The target is NAD(P)H-dependent oxidoreductase subunit E from Bacillota, possibly just one domain of it.

Target sequence: MKIEICVGSSCTMMSAMNILDYFEDWAENMRERAEEAEVEIEEIEVIPIKCRRNCKGAYDASPVVYINGEIIENANNDKILEEIFKVYDFKGLM

Starting minibinder: SELPFEKELREFLIDMAEFIIERKKKDPNIKFDLEEILEQIKKNIKHMAREYLGLDLSDDDFTLILEIDKDNNVLFYVKFKSGAEVYVYVRAN

In silico complex, binder last:
């Protein structure tokens, strides 16, 4: 699963770096839980990305996150987790 | 300069300055939480250092200054312990 977090100027102004920190920590916790449980999980990639122009001229869309290429506008941790629950097999770790 | 991500950082700070200027034009009474903005920029700088250099910088490894004057011109200044510097000045007009 690929979580791409826009860290361009507009998204940074809207606290995107906090989202990035949260999901980097979340992904590491998932890897640790999987290791302790001796369970194989799908790789979790958390990637800061440059602005892809999806919020150009419309600050109302910031911050922007993509999960497996699907855009989330006005993202927050809860919205992102909700989308993750739809697509990610937790193998009983959550 | 010896900073591998200097161009990326400069472009980011120019875009940030332009964003601040445009928001002030649209709403002259807007109040930016400068402390939060600076904290977010510092986190972004640390990510650039990790990506390009494999280094985990702390807040003590660089200085970040943001100044907005009464004419809404924006200045950013970053100085790293290595001696590398990035200076950005964007005029509102």
């Amino acid at each position: 699963m690929k979580i791409e977090i826009c860290v361009g100027s507009s998204c940074t102004m809207m606290s995107a770096m906090n989202i990035l920190d949260y999901f980097e920590d979340w992904a590491e916790n998932m890897r640790e839980r999987a290791e302790e449980a001796e369970v194989e999980i799908e790789e979790i990639e958390v990637i800061p990305i440059k602005c892809r122009r999806n919020c150009k001229g419309a600050y109302d869309a910031s911050p922007v996150v993509y999960i497996n290429g699907e855009i989330i506008e006005n993202a927050n941790n809860d919205k992102i987790l909700e989308e993750i629950f739809k697509v990610y097999d937790f193998k009983g770790l959550m | 300069s010896e900073l591998p991500f200097e161009k990326e950082l400069r472009e980011f700070l120019i875009d940030m300055a332009e964003f601040i200027i445009e928001r002030k034009k649209k709403d002259p009474n807007i109040k930016f939480d400068l402390e939060e903005i600076l904290e977010q920029i510092k986190k972004n700088i640390k990510h650039m250092a990790r990506e390009y250099l494999g280094l985990d910088l702390s807040d003590d490894d660089f200085t970040l200054i943001l100044e907005i004057d009464k004419d809404n011109n924006v200045l950013f200044y970053v100085k790293f312990k290595s001696g590398a510097e990035v200076y950005v000045y964007v005029r509102a007009n």

All structures and binding outcomes here are computer predictions, not measurements.

The first mutant changes the binder's glutamate 36 to threonine. Glu36, in the second helix, hydrogen bonds to the target's Ser15. Predicted binding is essentially unchanged, so the starting design remains the template, the best design so far. The shorter threonine only grazes Ser15, which suggests that this hydrogen bond contributes little here.

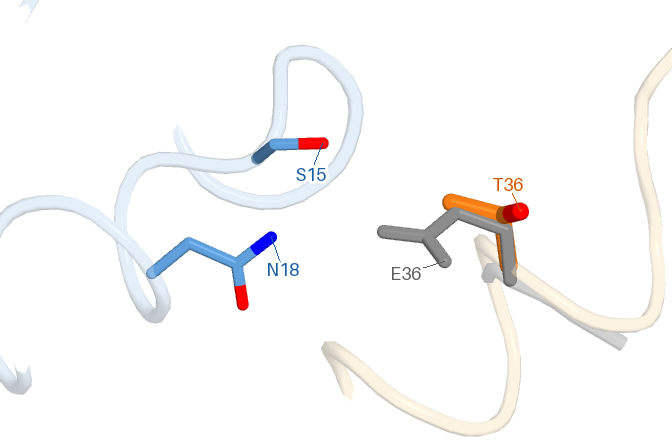
Glutamate 36 to threonine beside Ser15 and Asn18, with the old side chain gray, the new one orange and target residues blue. In every panel, a dashed line is a polar contact in that particular model; a bond that most other predictions lack is treated as absent in the text.

Farther along that helix, arginine 50 goes to glutamine. The arginine forms a salt bridge with the target's Glu24. The mutation makes no real difference to predicted binding and is not kept. Gln50 has no lasting contact with the target, so the bridge looks dispensable.

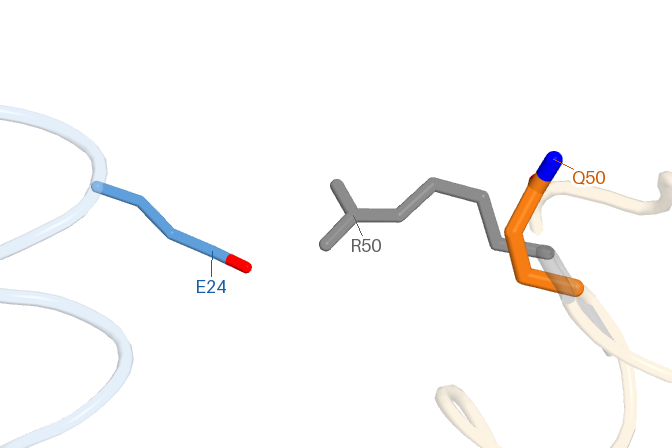
Arginine 50 to glutamine, with the target's Glu24.

Next come glutamate 22 to alanine, asparagine 44 to valine and arginine 50 to lysine. Glu22, in the first helix, brushes the target's Tyr59, and Arg50 pairs with Glu24. Asn44, in the second helix, hydrogen bonds to the target's Thr12 and Val7 backbone while resting on Met17. Predicted binding is weaker, and the mutant cannot be placed reliably. Valine's inability to make side-chain hydrogen bonds is a plausible cause, though the mutations are not separated.

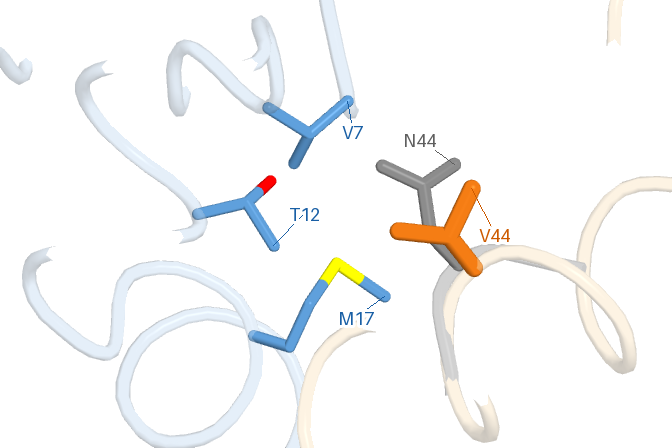
Asparagine 44 to valine among the target's Val7, Thr12 and Met17.

Another mutant combines glutamate 22 to tryptophan, asparagine 44 to tryptophan and histidine 47 to serine. The first two residues have the contacts just described, and His47 lightly touches the target's Met17 and Pro48. Predicted binding holds level, and the template stays. Trp22 lies against Tyr59, while Ser47 skims Met17 and Leu20. Trp44 contacts Val7 and Met17 and keeps the hydrogen bond to the Val7 backbone. Having a side-chain NH, like asparagine, may be what lets it stand in.

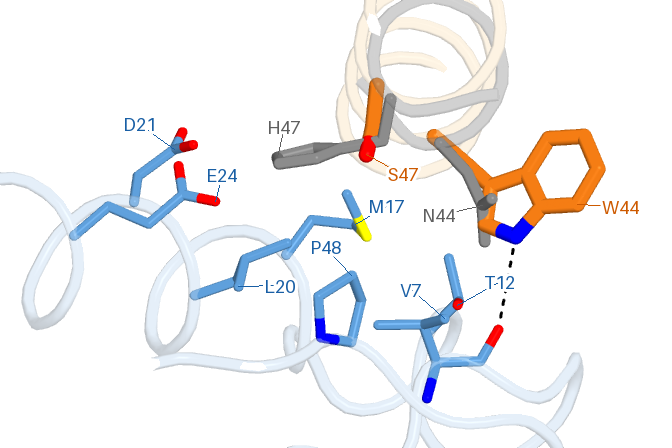
Asparagine 44 to tryptophan and histidine 47 to serine, near the target's Val7, Met17, Leu20 and Pro48.

Glutamate 8 to isoleucine, phenylalanine 12 to asparagine and lysine 43 to glutamate are tried together. In the first helix, Glu8 grazes the target's Lys50, and Phe12 covers Ser9 and Thr12, with a hydrogen bond from its backbone to Ser9. Lys43 leans on the target's Met17, hydrogen bonds to Asn18 and forms a salt bridge with Asp21. The result is weaker predicted binding, with no trustworthy structure. Losing the aromatic ring could be responsible, as could putting a negative charge beside Asp21.

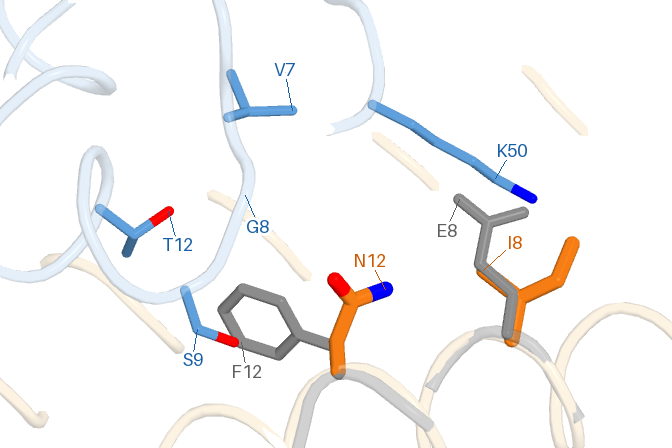
Phenylalanine 12 to asparagine and glutamate 8 to isoleucine, overlaid on the template's pose near the target's Ser9, Thr12 and Lys50.

The next mutant has phenylalanine 19 to tyrosine, phenylalanine 32 to isoleucine and glutamate 36 to lysine. Phe19 sits against the target's Ser10, Met13 and Tyr59, Phe32 reaches Met13 from a loop, and Glu36 bonds to Ser15. Predicted binding weakens, and the binder's position becomes uncertain. Two of these mutations alter the hydrophobic surroundings of Met13 and the third reverses a charge, so there are several possible causes.

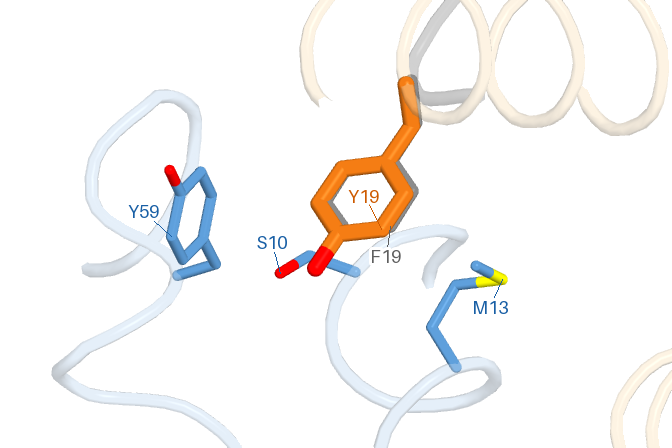
Phenylalanine 19 to tyrosine, with the target's Ser10, Met13 and Tyr59.

Methionine 16 to glutamate is tested alone. Met16, in the first helix, nestles against the target's Ser9, Thr12 and Met13, and its backbone hydrogen bonds to Ser9. This mutant is predicted to bind more weakly and has no dependable bound arrangement. The likely problem is the cost of pulling a carboxylate out of water and setting it beside Met13 with no positive partner.

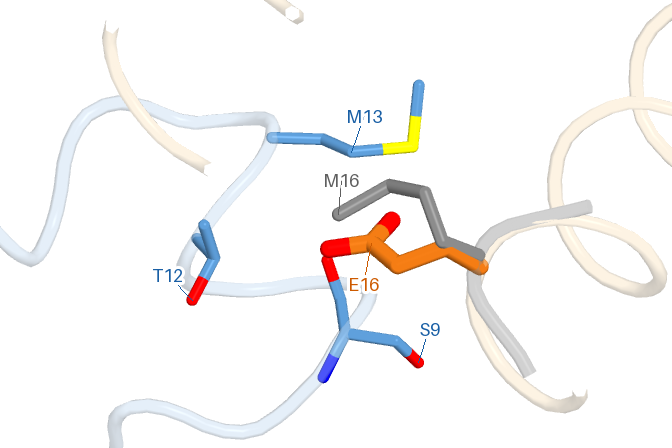
Methionine 16 to glutamate beside the target's Ser9, Thr12 and Met13.

Now arginine 50 to lysine appears by itself, at the salt bridge to the target's Glu24. Predicted binding stays about the same, as does the template. Lys50 keeps the charge but makes no persistent contact, again suggesting the bridge is optional. The earlier mutant containing this mutation therefore probably suffered from its changes at 22 or 44.

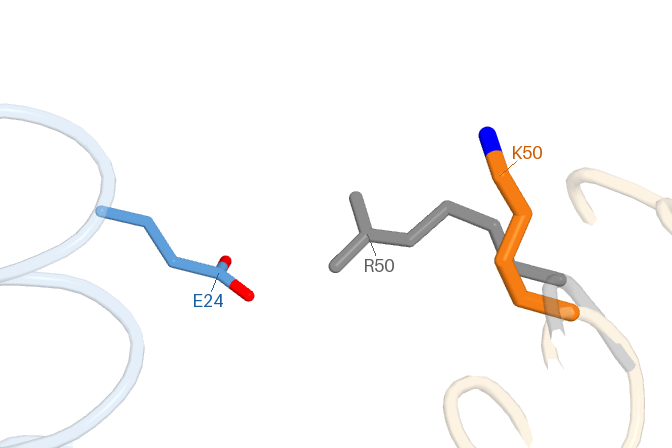
Arginine 50 to lysine, with the target's Glu24.

Isoleucine 41 to valine trims a second-helix residue that only just reaches the target's Thr12. There is no appreciable shift in predicted binding, and it is not adopted. Val41 makes the same faint contact, so the missing carbon apparently does little in this template.

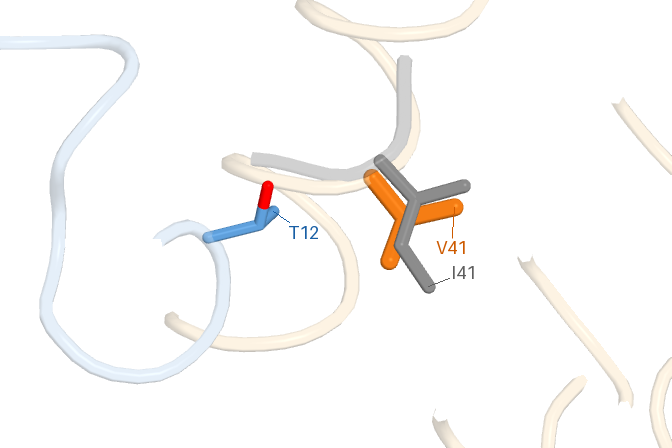
Isoleucine 41 to valine near the target's Thr12.

Next door, glutamine 40 goes to isoleucine. Gln40 lies across the target's Thr12, Ser15 and Met17, hydrogen bonding to Asn18 and to the Met17 backbone. Weaker binding is predicted, with no reliable placement of the binder. A hydrocarbon side chain cannot replace the amide's hydrogen bonds, and it probably leaves the target's polar groups covered but unpartnered.

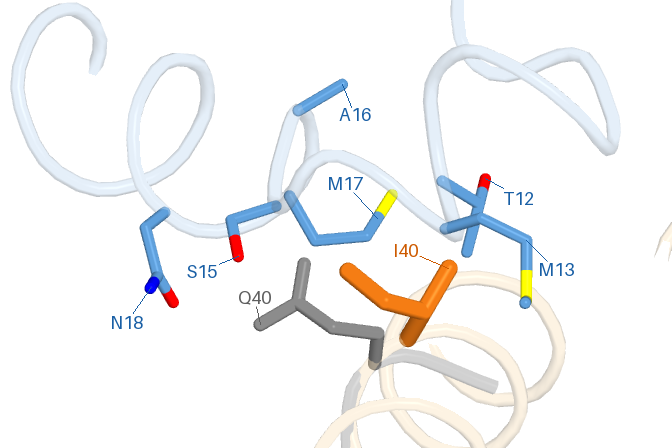
Glutamine 40 to isoleucine, overlaid on the template's pose near the target's Thr12, Ser15, Met17 and Asn18.

Phenylalanine 19 to tyrosine returns, with glutamate 22 to threonine and histidine 47 to tryptophan. On the target, Phe19 contacts Ser10, Met13 and Tyr59, Glu22 brushes Tyr59, and His47 brushes Met17 and Pro48. Predicted binding is comparable to the template's, so nothing carries forward. Tyr19 retains Met13 and Tyr59, Thr22 still skims Tyr59, and Trp47 settles against Val7 and Pro48, while the binder's Arg23 loses its hold on Tyr59. Tyrosine seems acceptable at 19, shifting suspicion for the earlier Tyr19 mutant toward positions 32 and 36.

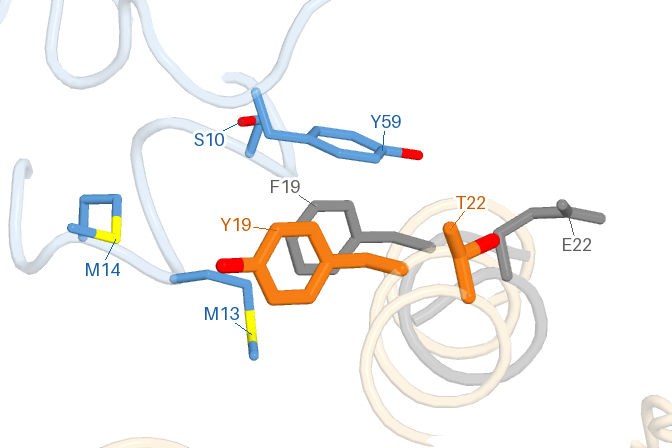
Phenylalanine 19 to tyrosine and glutamate 22 to threonine, near the target's Ser10, Met13, Met14 and Tyr59.

Methionine 16 to alanine shortens the side chain that lies against the target's Ser9, Thr12 and Met13. Predicted binding is much stronger, and this becomes the template. Ala16 itself only grazes Ser9 and Met13, but the interface rearranges around it. The binder's Phe19 gains the target's Met14, and Ile41 now meets Met13 while Phe32 lets go of it. A reasonable reading is that methionine crowds the site, and a small, uncharged residue lets Met13 settle between the binder's helices. Glutamate, being longer and charged, would offer no such relief.

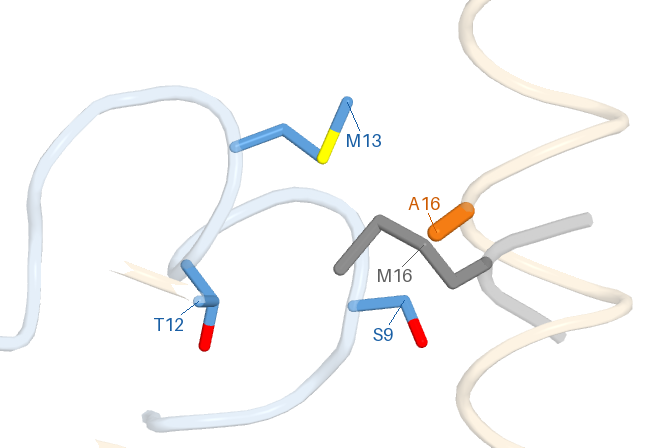
Methionine 16 to alanine beside the target's Ser9, Thr12 and Met13.

On that template, aspartate 15 goes to glycine. Asp15, in the first helix, makes only marginal contact with the target's Ser9. Stronger binding is predicted, and Gly15 joins Ala16 in the template. Glycine is likewise only just in touch with Ser9, so the contacts do not explain the gain. Removing bulk or charge there may help, even though glycine usually destabilizes a helix.

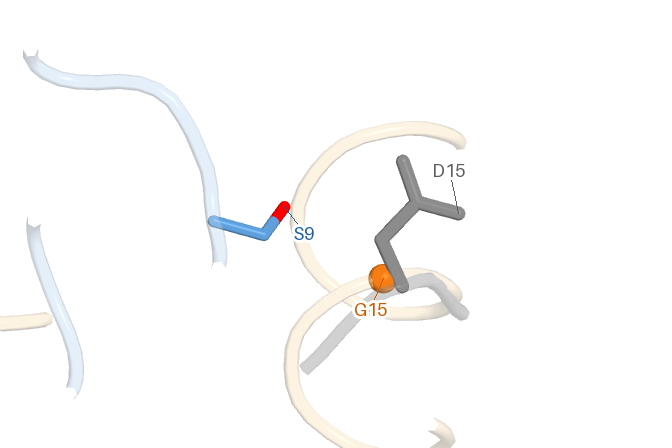
Aspartate 15 to glycine near the target's Ser9.

Arginine 23 to lysine, glutamate 36 to lysine and asparagine 44 to alanine follow. Arg23 now skims the target's Met14 and Tyr59, Glu36 hydrogen bonds to Ser15 and Asn18, and Asn44 still engages Val7, Thr12 and Met17. Predicted binding comes out weaker. Lys23 brushes Tyr59 and Asp60, Lys36 brushes Ser15, and Ala44 hardly reaches Thr12 and Met17. The hydrogen bonds from 36 and 44 are gone, along with the one from the binder's Phe12 backbone to Ser9. Their combined loss probably matters, although no single mutation can be blamed.

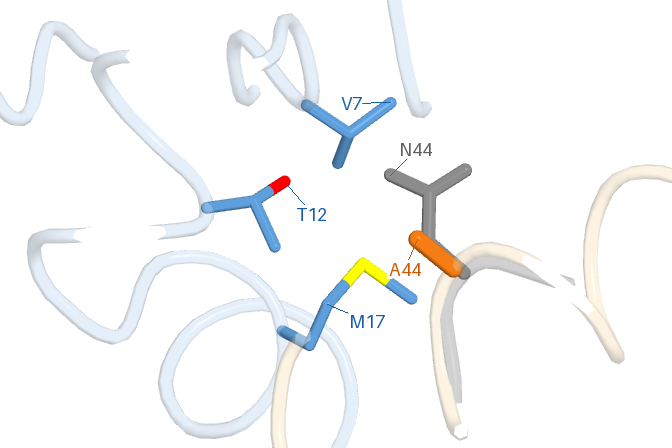
Asparagine 44 to alanine among the target's Val7, Thr12 and Met17.

Another combination is phenylalanine 19 to valine, glutamine 40 to leucine and histidine 47 to leucine. Phe19 covers the target's Ser10, Met13, Met14 and Tyr59, Gln40 bonds to Asn18 and the Met17 backbone, and His47 rests on Pro48. Here predicted binding is far weaker. Val19 misses Met14, and Leu40 keeps only Ser15, although Leu47 contacts both Met17 and Pro48. The binder's Glu36 also loses its bonds to Ser15 and Asn18. Given the isoleucine result, losing the amide at 40 is a likely cause, perhaps compounded by the smaller residue at 19.

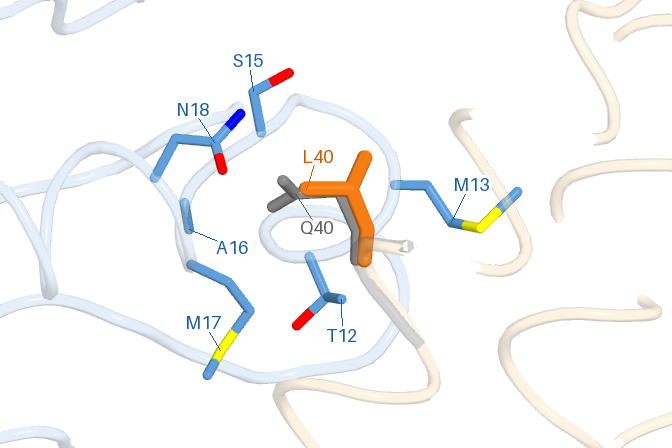
Glutamine 40 to leucine, with the target's Thr12, Ser15, Met17 and Asn18.

Histidine 47 to leucine is then combined with glutamate 51 to glutamine and leucine 57 to isoleucine. His47 rests on the target's Pro48, while Glu51, in the same helix, and Leu57, in a loop, have no regular target contacts. Predicted binding is stronger, and all three enter the template. Leu47 spans Met17 and Pro48, Gln51 grazes Pro48, and Ile57 stays off the interface. Leucine's fit to that nonpolar patch is an appealing explanation, but the gain belongs to the set.

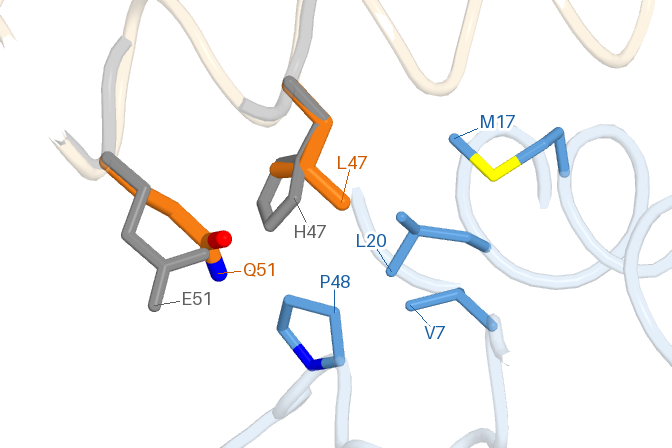
Histidine 47 to leucine and glutamate 51 to glutamine, near the target's Val7, Met17, Leu20 and Pro48.

Glycine 15 to tyrosine, isoleucine 20 to phenylalanine and glutamine 51 to tyrosine come next. Gly15 and Gln51 lightly touch the target's Ser9 and Pro48 respectively, and Ile20 sits against Met13. Predicted binding is much weaker, and no convincing complex emerges. Large rings at 15 and 20 may crowd the region that benefited from smaller residues, though Tyr51 could also contribute.

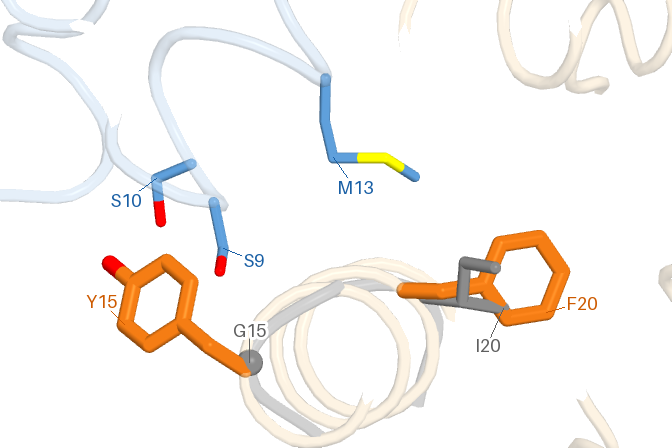
Glycine 15 to tyrosine and isoleucine 20 to phenylalanine, overlaid on the template's pose near the target's Ser9, Ser10 and Met13.

The best design overall carries Gly15, Ala16, Leu47, Gln51 and Ile57. Its interface is modelled with confidence, and its predicted binding is much stronger than the starting design's.

Final sequence: SELPFEKELREFLIGAAEFIIERKKKDPNIKFDLEEILEQIKKNIKLMARQYLGLDISDDDFTLILEIDKDNNVLFYVKFKSGAEVYVYVRAN

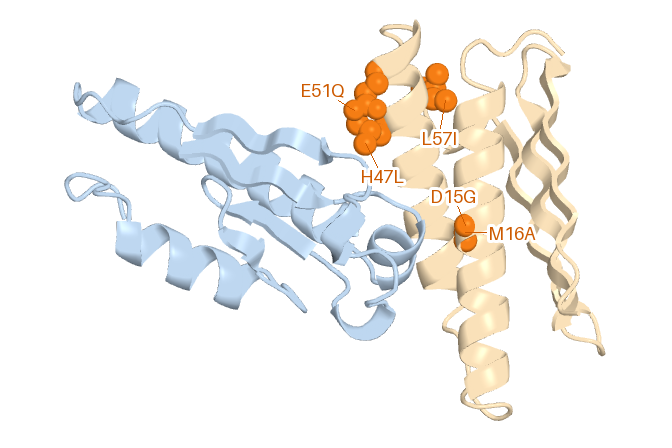
The final complex, with the target pale blue, the binder pale orange and side chains that differ from the start as orange spheres.

The predictions favor a binder that gives the target's Met13 a roomy hydrophobic cradle, here made of Ala16, Phe19, Ile20, Ile37 and Ile41. A small, uncharged residue at 16 is the clearest preference, with glycine helping at 15. Alongside, Phe12 covers the target's Gly8, Ser9 and Thr12, and Leu47 covers Met17 and Pro48, though neither is tested alone.

They also favor polar partners along the second helix. Gln40 has the best support, bonding to the target's Asn18 and Met17 backbone. Position 44 seems to need a donor for the Val7 backbone, and Lys43 complements Asn18 and Asp21. The salt bridge to the target's Glu24 appears optional. Avoid glutamate at binder position 16 and aliphatic replacements at 40, and be wary of bulky rings at 15 and 20, charge reversals at 36 and 43, and losing the aromatic residues at 12 and 19.